# Designing a nanobody against aldolase from Halobacteria

The target is this aldolase sequence: MSRENKVRERLESGGNVLGARAETMSPVLVEVYGRLGYDFVWLDFEHAGASPYDSTALDPLVRAAESTDIELLVRVPHGEPPLVHKVLDAGVSTLLVPRVESADQVERAVRAARFEFDGEPGDRGWGGGRPTAWGADAENFTERQDEQVLVGAMIESAAAVADVEEILSVPHLGFAFIGANDLSVSLGHPQETDHPEVVDAIERIESACLDANVPFGAPKHDTDAAAAALEDGYSVLRVGDEVGSVREVLGDRLEALR

The starting nanobody, numbered sequentially along its chain, is: QVQLQESGGGLVQAGGSLRLSCTVSGRGVIKRLMGWFRQAAGKGREFVAAMRGSGGKTYHTDSVKGRFTISKDSAKNTMYLQMNSLKPEDTAVYYCAHYARAKDIEDPSSVANWGQGTQVTVSS

Every structure and effect described here comes from a structure prediction model, and no binding was measured.

## Candidate 1: Gly28 to Asp and Leu33 to Tyr

In the nanobody's CDR1 loop, Gly28 grazes the target's Leu230, Glu231 and Gly233, while Leu33 hydrogen bonds through its backbone to the target's Leu210 and Asn213. The pair of substitutions is strongly disfavored by the calculation. No reliable binding mode emerges and either change could be responsible, so the starting design remains the parent sequence.

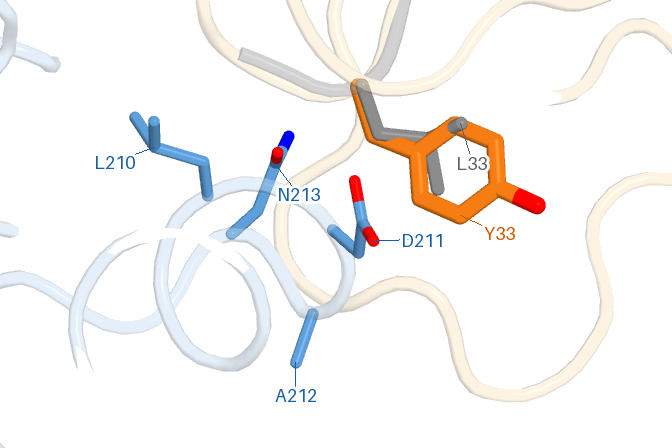
Leu33 to Tyr, overlaid on the parent's pose near target residues Leu210 to Asn213, with the old side chain gray, the new one orange and the target's residues blue. Dashes in these pictures mark polar contacts in a single prediction; some don't hold up in repeat predictions, and the text doesn't count them.

## Candidate 2: Gly28 to Lys

This substitution changes only the glycine beside the target's Leu230, Glu231 and Gly233. Computed binding drops sharply, and the model cannot place the nanobody with confidence. Lysine might seem a natural partner for Glu231, but the loop may have no room for it or may need a backbone shape that glycine adopts most easily.

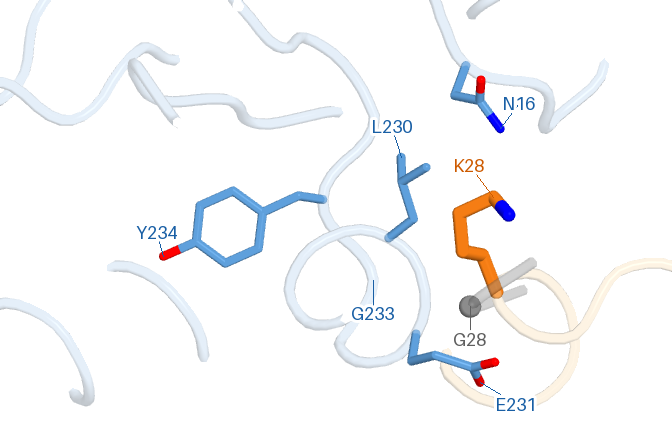
Gly28 to Lys, with the target's Leu230, Glu231 and Gly233.

## Candidate 3: Arg52 to Trp

Arg52, in CDR2, rests against the target's Asp211. Replacing it is predicted to be neutral, and the parent sequence is kept.

Tryptophan also lies against Asp211 and hydrogen bonds to its backbone. The nanobody's Arg32, Leu33 and Ser54 pick up contacts, but its Leu33, Tyr99 and Ala102 lose backbone hydrogen bonds to the target's Asn213 and Ala212. These gains and losses may cancel.

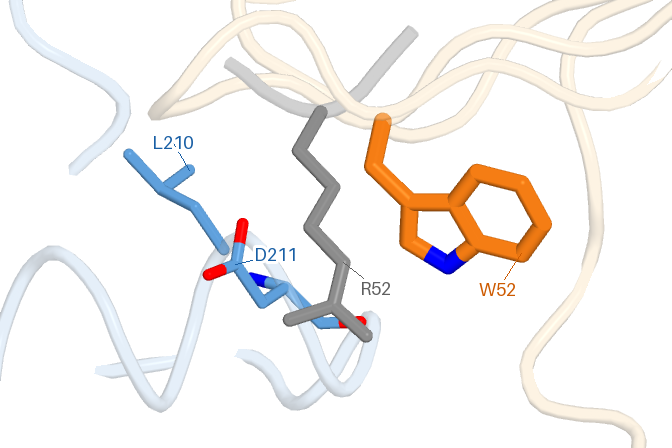
Arg52 to Trp, beside the target's Leu210 and Asp211.

## Candidate 4: Arg32 to Tyr and Ala100 to Lys

Arg32 in CDR1 hydrogen bonds to the target's Ser235 and the backbone of its Gly14. Ala100 in CDR3 only brushes the target's Ala212 and Asn213. Together the substitutions are favored by the calculation, and this candidate becomes the parent sequence.

Tyr32 nestles against the target's Leu210, Asn213, Phe216 and Gly233, with a hydrogen bond to the Gly233 backbone, while Lys100 hardly meets Asn213. The nanobody's Arg27, Ser54 and Asn113 also gain hydrogen bonds. An aromatic ring plausibly suits this partly hydrophobic patch, although the two changes are not tested separately.

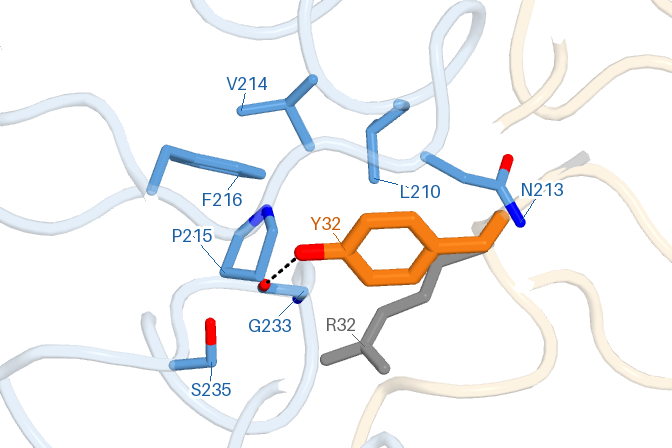
Arg32 to Tyr, among the target's Leu210, Asn213, Phe216, Gly233 and Ser235.

## Candidate 5: Leu33 to Glu

In the new parent sequence, the backbone of Leu33 hydrogen bonds to the target's Asn213. Glutamate here is predicted to be highly deleterious, leaving no dependable model of the complex. It has the same backbone, so the side chain presumably matters: leucine may support the loop, or a negative charge may sit poorly near the target's Asp211.

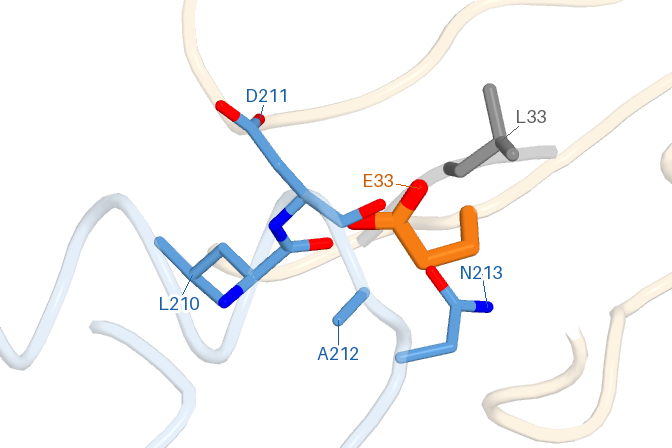
Leu33 to Glu, overlaid on the parent's pose near the target's Leu210, Asp211 and Asn213.

## Candidate 6: Gly28 to Ser and Tyr99 to Phe

Gly28 still skims the target's Leu230, Glu231 and Gly233, and Tyr99 in CDR3 makes a backbone hydrogen bond to the target's Asn213. With both replaced, computed binding falls steeply and the nanobody's placement becomes uncertain. Even a small side chain may be unwelcome at position 28, but losing the tyrosine hydroxyl could also contribute.

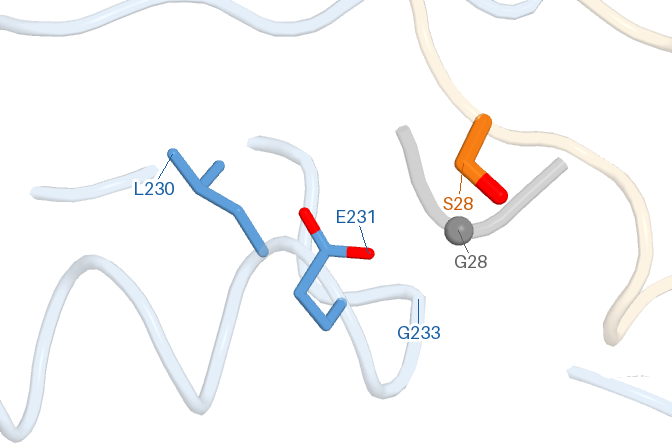
Gly28 to Ser, overlaid on the parent's pose beside the target's Leu230, Glu231 and Gly233.

## Candidate 7: Ala112 to His

Ala112 in CDR3 makes only glancing contact with the target's Glu12. Computed binding is essentially unchanged by histidine, so the alanine stays. The ring reaches the target's Glu12 and Ser13 and hydrogen bonds to the Glu12 backbone. These contacts may be too exposed to water to add much.

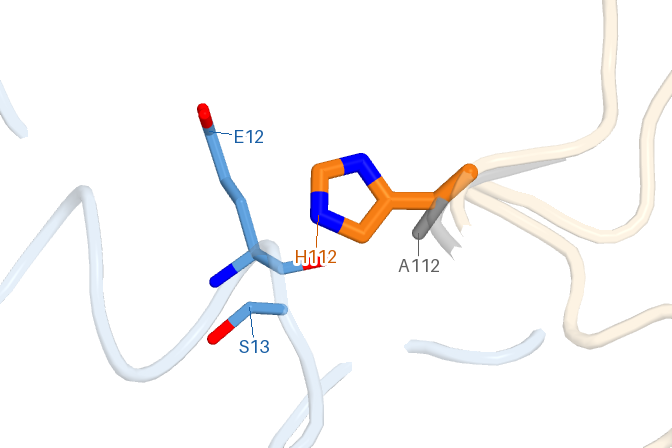
Ala112 to His, next to the target's Glu12 and Ser13.

## Candidate 8: Gly28 to Val

Here a branched hydrophobic residue replaces the glycine that lightly touches the target's Leu230, Glu231 and Gly233. The calculation heavily disfavors it and finds no convincing arrangement of the two proteins. Since valine and lysine each have this effect alone, crowding or backbone strain is a likelier cause than charge.

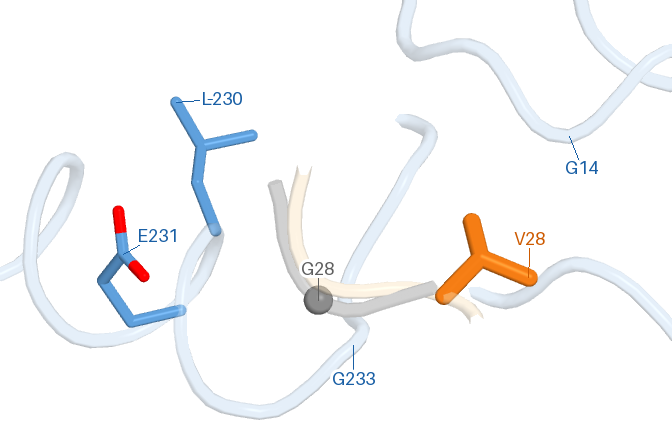
Gly28 to Val, overlaid on the parent's pose near the target's Gly14, Leu230, Glu231 and Gly233.

## Candidate 9: Val29 to Leu

Val29 in CDR1 sits against the target's Gly14. Computed binding goes up with leucine, which is carried into the parent sequence. Leu29 touches the same glycine, so the contacts do not explain the gain. The longer side chain may simply fit better against this stretch of target backbone.

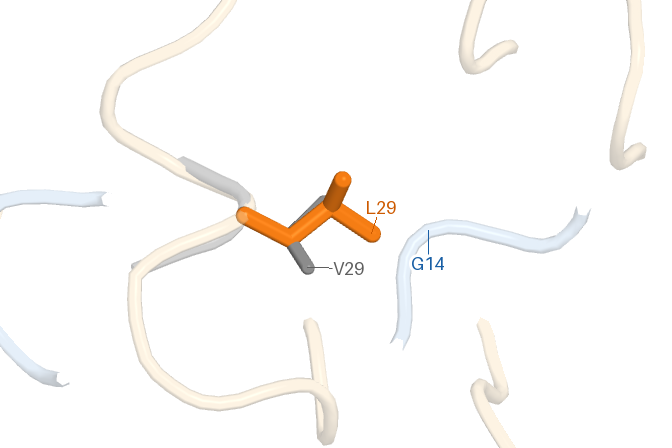
Val29 to Leu, beside the target's Gly14.

## Candidate 10: Tyr32 to Met and Arg101 to Ser

Tyr32 covers the target's Leu210, Asn213, Phe216 and Gly233 and hydrogen bonds to the Gly233 backbone. Arg101 in CDR3 hydrogen bonds to the backbone of the target's Leu168 and Leu173 and leans on Val214. The combination is predicted to be severely deleterious, with no trustworthy docked structure. Methionine lacks the ring and hydroxyl, and serine lacks arginine's reach, so either or both may be to blame.

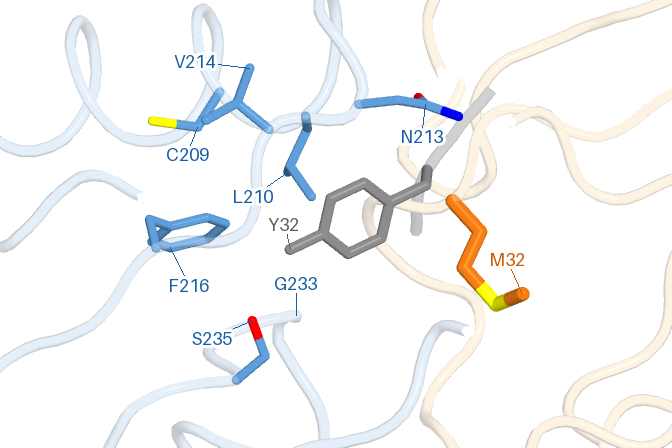
Tyr32 to Met, overlaid on the parent's pose among the target's Leu210, Asn213, Phe216 and Gly233.

## Candidate 11: Arg52 to Gly

In the current parent sequence, Arg52 lies against the target's Asp211 and forms a salt bridge with it. Removing the side chain is predicted to be beneficial, and Gly52 is carried forward.

The glycine makes no lasting contact with the target, so the contacts offer no direct explanation. An exposed salt bridge can be worth little, and shedding bulk may let CDR2 settle more comfortably. That would also fit the lack of gain with tryptophan.

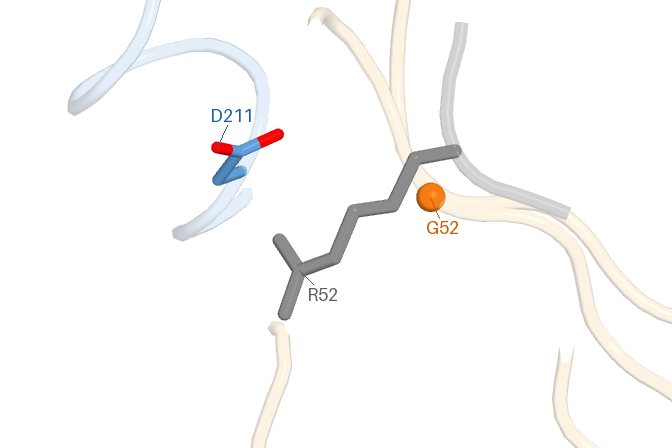
Arg52 to Gly, near the target's Asp211.

## Candidate 12: Tyr32 to Asn

This time Tyr32 changes alone, at its site among the target's Leu210, Asn213, Phe216 and Gly233. Computed binding goes down a long way. Asparagine keeps only the contact with Asn213, giving up the hydrophobic packing and the hydrogen bond to Gly233. A short polar side chain apparently cannot span this patch as tyrosine does.

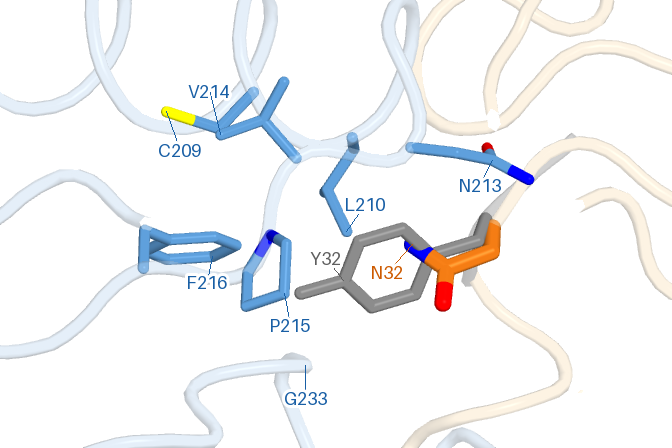
Tyr32 to Asn, with the target's Leu210, Asn213, Phe216 and Gly233.

## Candidate 13: Gly28 to Asn

Gly28 now forms a backbone-to-backbone hydrogen bond with the target's Leu230. Asparagine is disfavored by the calculation, though less severely than lysine or valine were in earlier parents.

Asn28 touches the target's Glu231 and hydrogen bonds to its backbone, but the Leu230 bond disappears, as does the packing of the nanobody's Arg27 against Leu230. Asparagine tolerates some glycine-like backbone shapes, which may soften the cost.

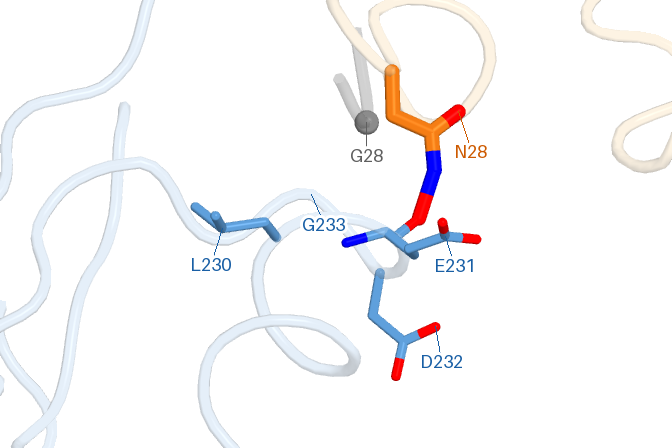
Gly28 to Asn, alongside target residues Leu230 to Gly233.

## Candidate 14: Gly28 to Arg and Leu33 to Lys

Both CDR1 residues bond through their backbones, Gly28 to the target's Leu230 and Leu33 to its Asn213. A large drop in computed binding follows when they are replaced together.

Lys33 keeps the Asn213 bond, while Arg28 shifts to the target's Gly233, and both it and the neighboring Arg27 lose their hold on Leu230. This suggests a displaced loop, though a cost from the lysine cannot be excluded.

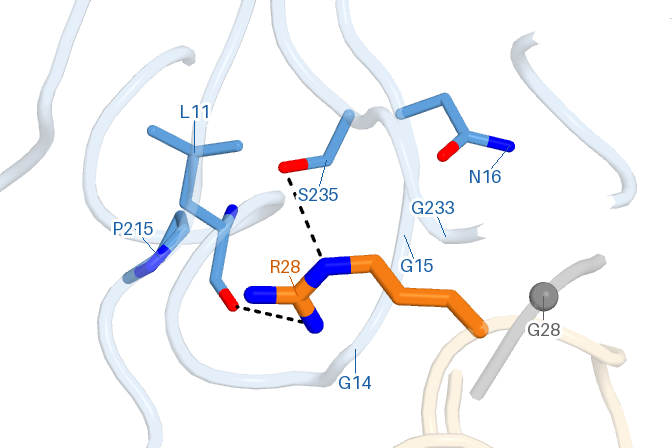
Gly28 to Arg, near the target's Gly14, Asn16, Gly233 and Ser235.

## Candidate 15: Gly28 to Ala and Ser54 to Ile

Gly28 holds its backbone bond to the target's Leu230. Ser54 in CDR2 touches the target's Ser207 and hydrogen bonds to Asp211 through both backbone and side chain. The calculation strongly disfavors this pair.

Ala28 meets the target's Glu231 in place of Leu230, and the nanobody's Arg27 loses its salt bridge to Glu231. Ile54, which has no hydroxyl to offer Asp211, makes no stable contact. Both losses could matter, and their shares are unknown.

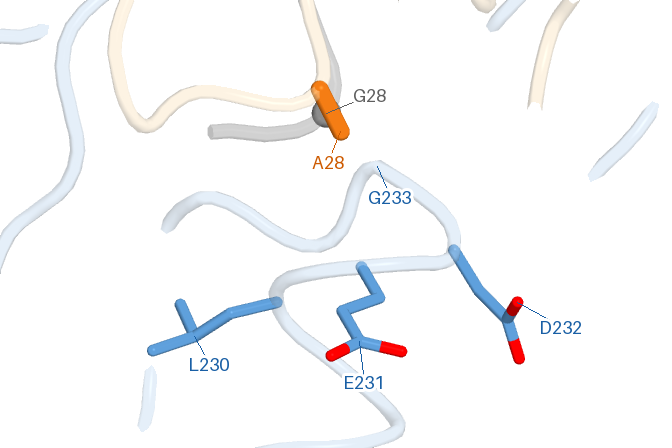
Gly28 to Ala, beside target residues Leu230 to Gly233.

## Candidate 16: Arg101 to Tyr

Arg101 hydrogen bonds to the backbone of the target's Leu168, Val170 and Leu173 and lies against Val214. Tyrosine is predicted to be deleterious, so the arginine stays.

Tyr101 only grazes the target's Asn213, and the nanobody's Ala102 loses its backbone bond to the target's Ala212. Arginine's guanidinium group can donate hydrogen bonds to several backbone carbonyls at once, which a single hydroxyl probably cannot match.

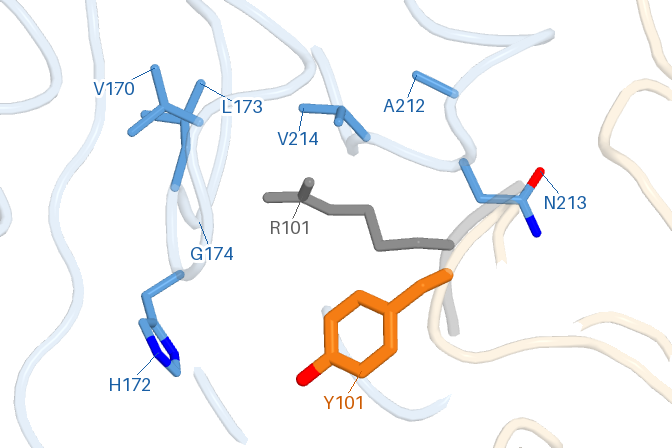
Arg101 to Tyr, with the target's Val170, Leu173, Ala212, Asn213 and Val214.

## The resulting design

The best design overall is candidate 11, which carries Val29 to Leu, Arg32 to Tyr, Arg52 to Gly and Ala100 to Lys. Its computed binding is far better than that of the starting nanobody, and its interface is modelled with confidence.

Its sequence is: QVQLQESGGGLVQAGGSLRLSCTVSGRGLIKYLMGWFRQAAGKGREFVAAMGGSGGKTYHTDSVKGRFTISKDSAKNTMYLQMNSLKPEDTAVYYCAHYKRAKDIEDPSSVANWGQGTQVTVSS

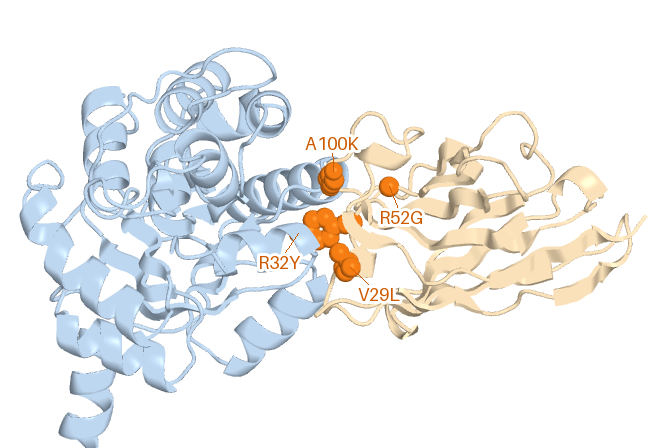
The whole final complex, with the target pale blue, the nanobody pale orange and the side chains that differ from the start as orange spheres.

## What this target wants from a binder

The predictions favor a nanobody that meets exposed target backbone with hydrogen bonds and covers the patch at the target's Leu210 and Phe216 with a ring. In CDR1, that means tyrosine at 32, leucine at 29 and 33, and glycine at 28, close to the target's Leu230. The nanobody's Arg27 adds a salt bridge to the target's Glu231, though it is never varied.

In CDR3, the calculation prefers arginine to tyrosine at 101, where it reaches the backbone of the target's Leu168, Val170 and Leu173. The backbones of the nanobody's Tyr99 and Ala102 hold the target's Asn213 and Ala212, while the value of Lys100 is unresolved. In CDR2, glycine is favored at 52, and Ser54 supplies the modelled hydrogen bonds to the target's Asp211.

The predictions argue against any of the side chains tried at nanobody position 28, a short polar residue at 32 and an acidic one at 33. Extra contacts alone are a poor guide: His112 adds some with no predicted gain, while Gly52 gives up a salt bridge and computed binding goes up.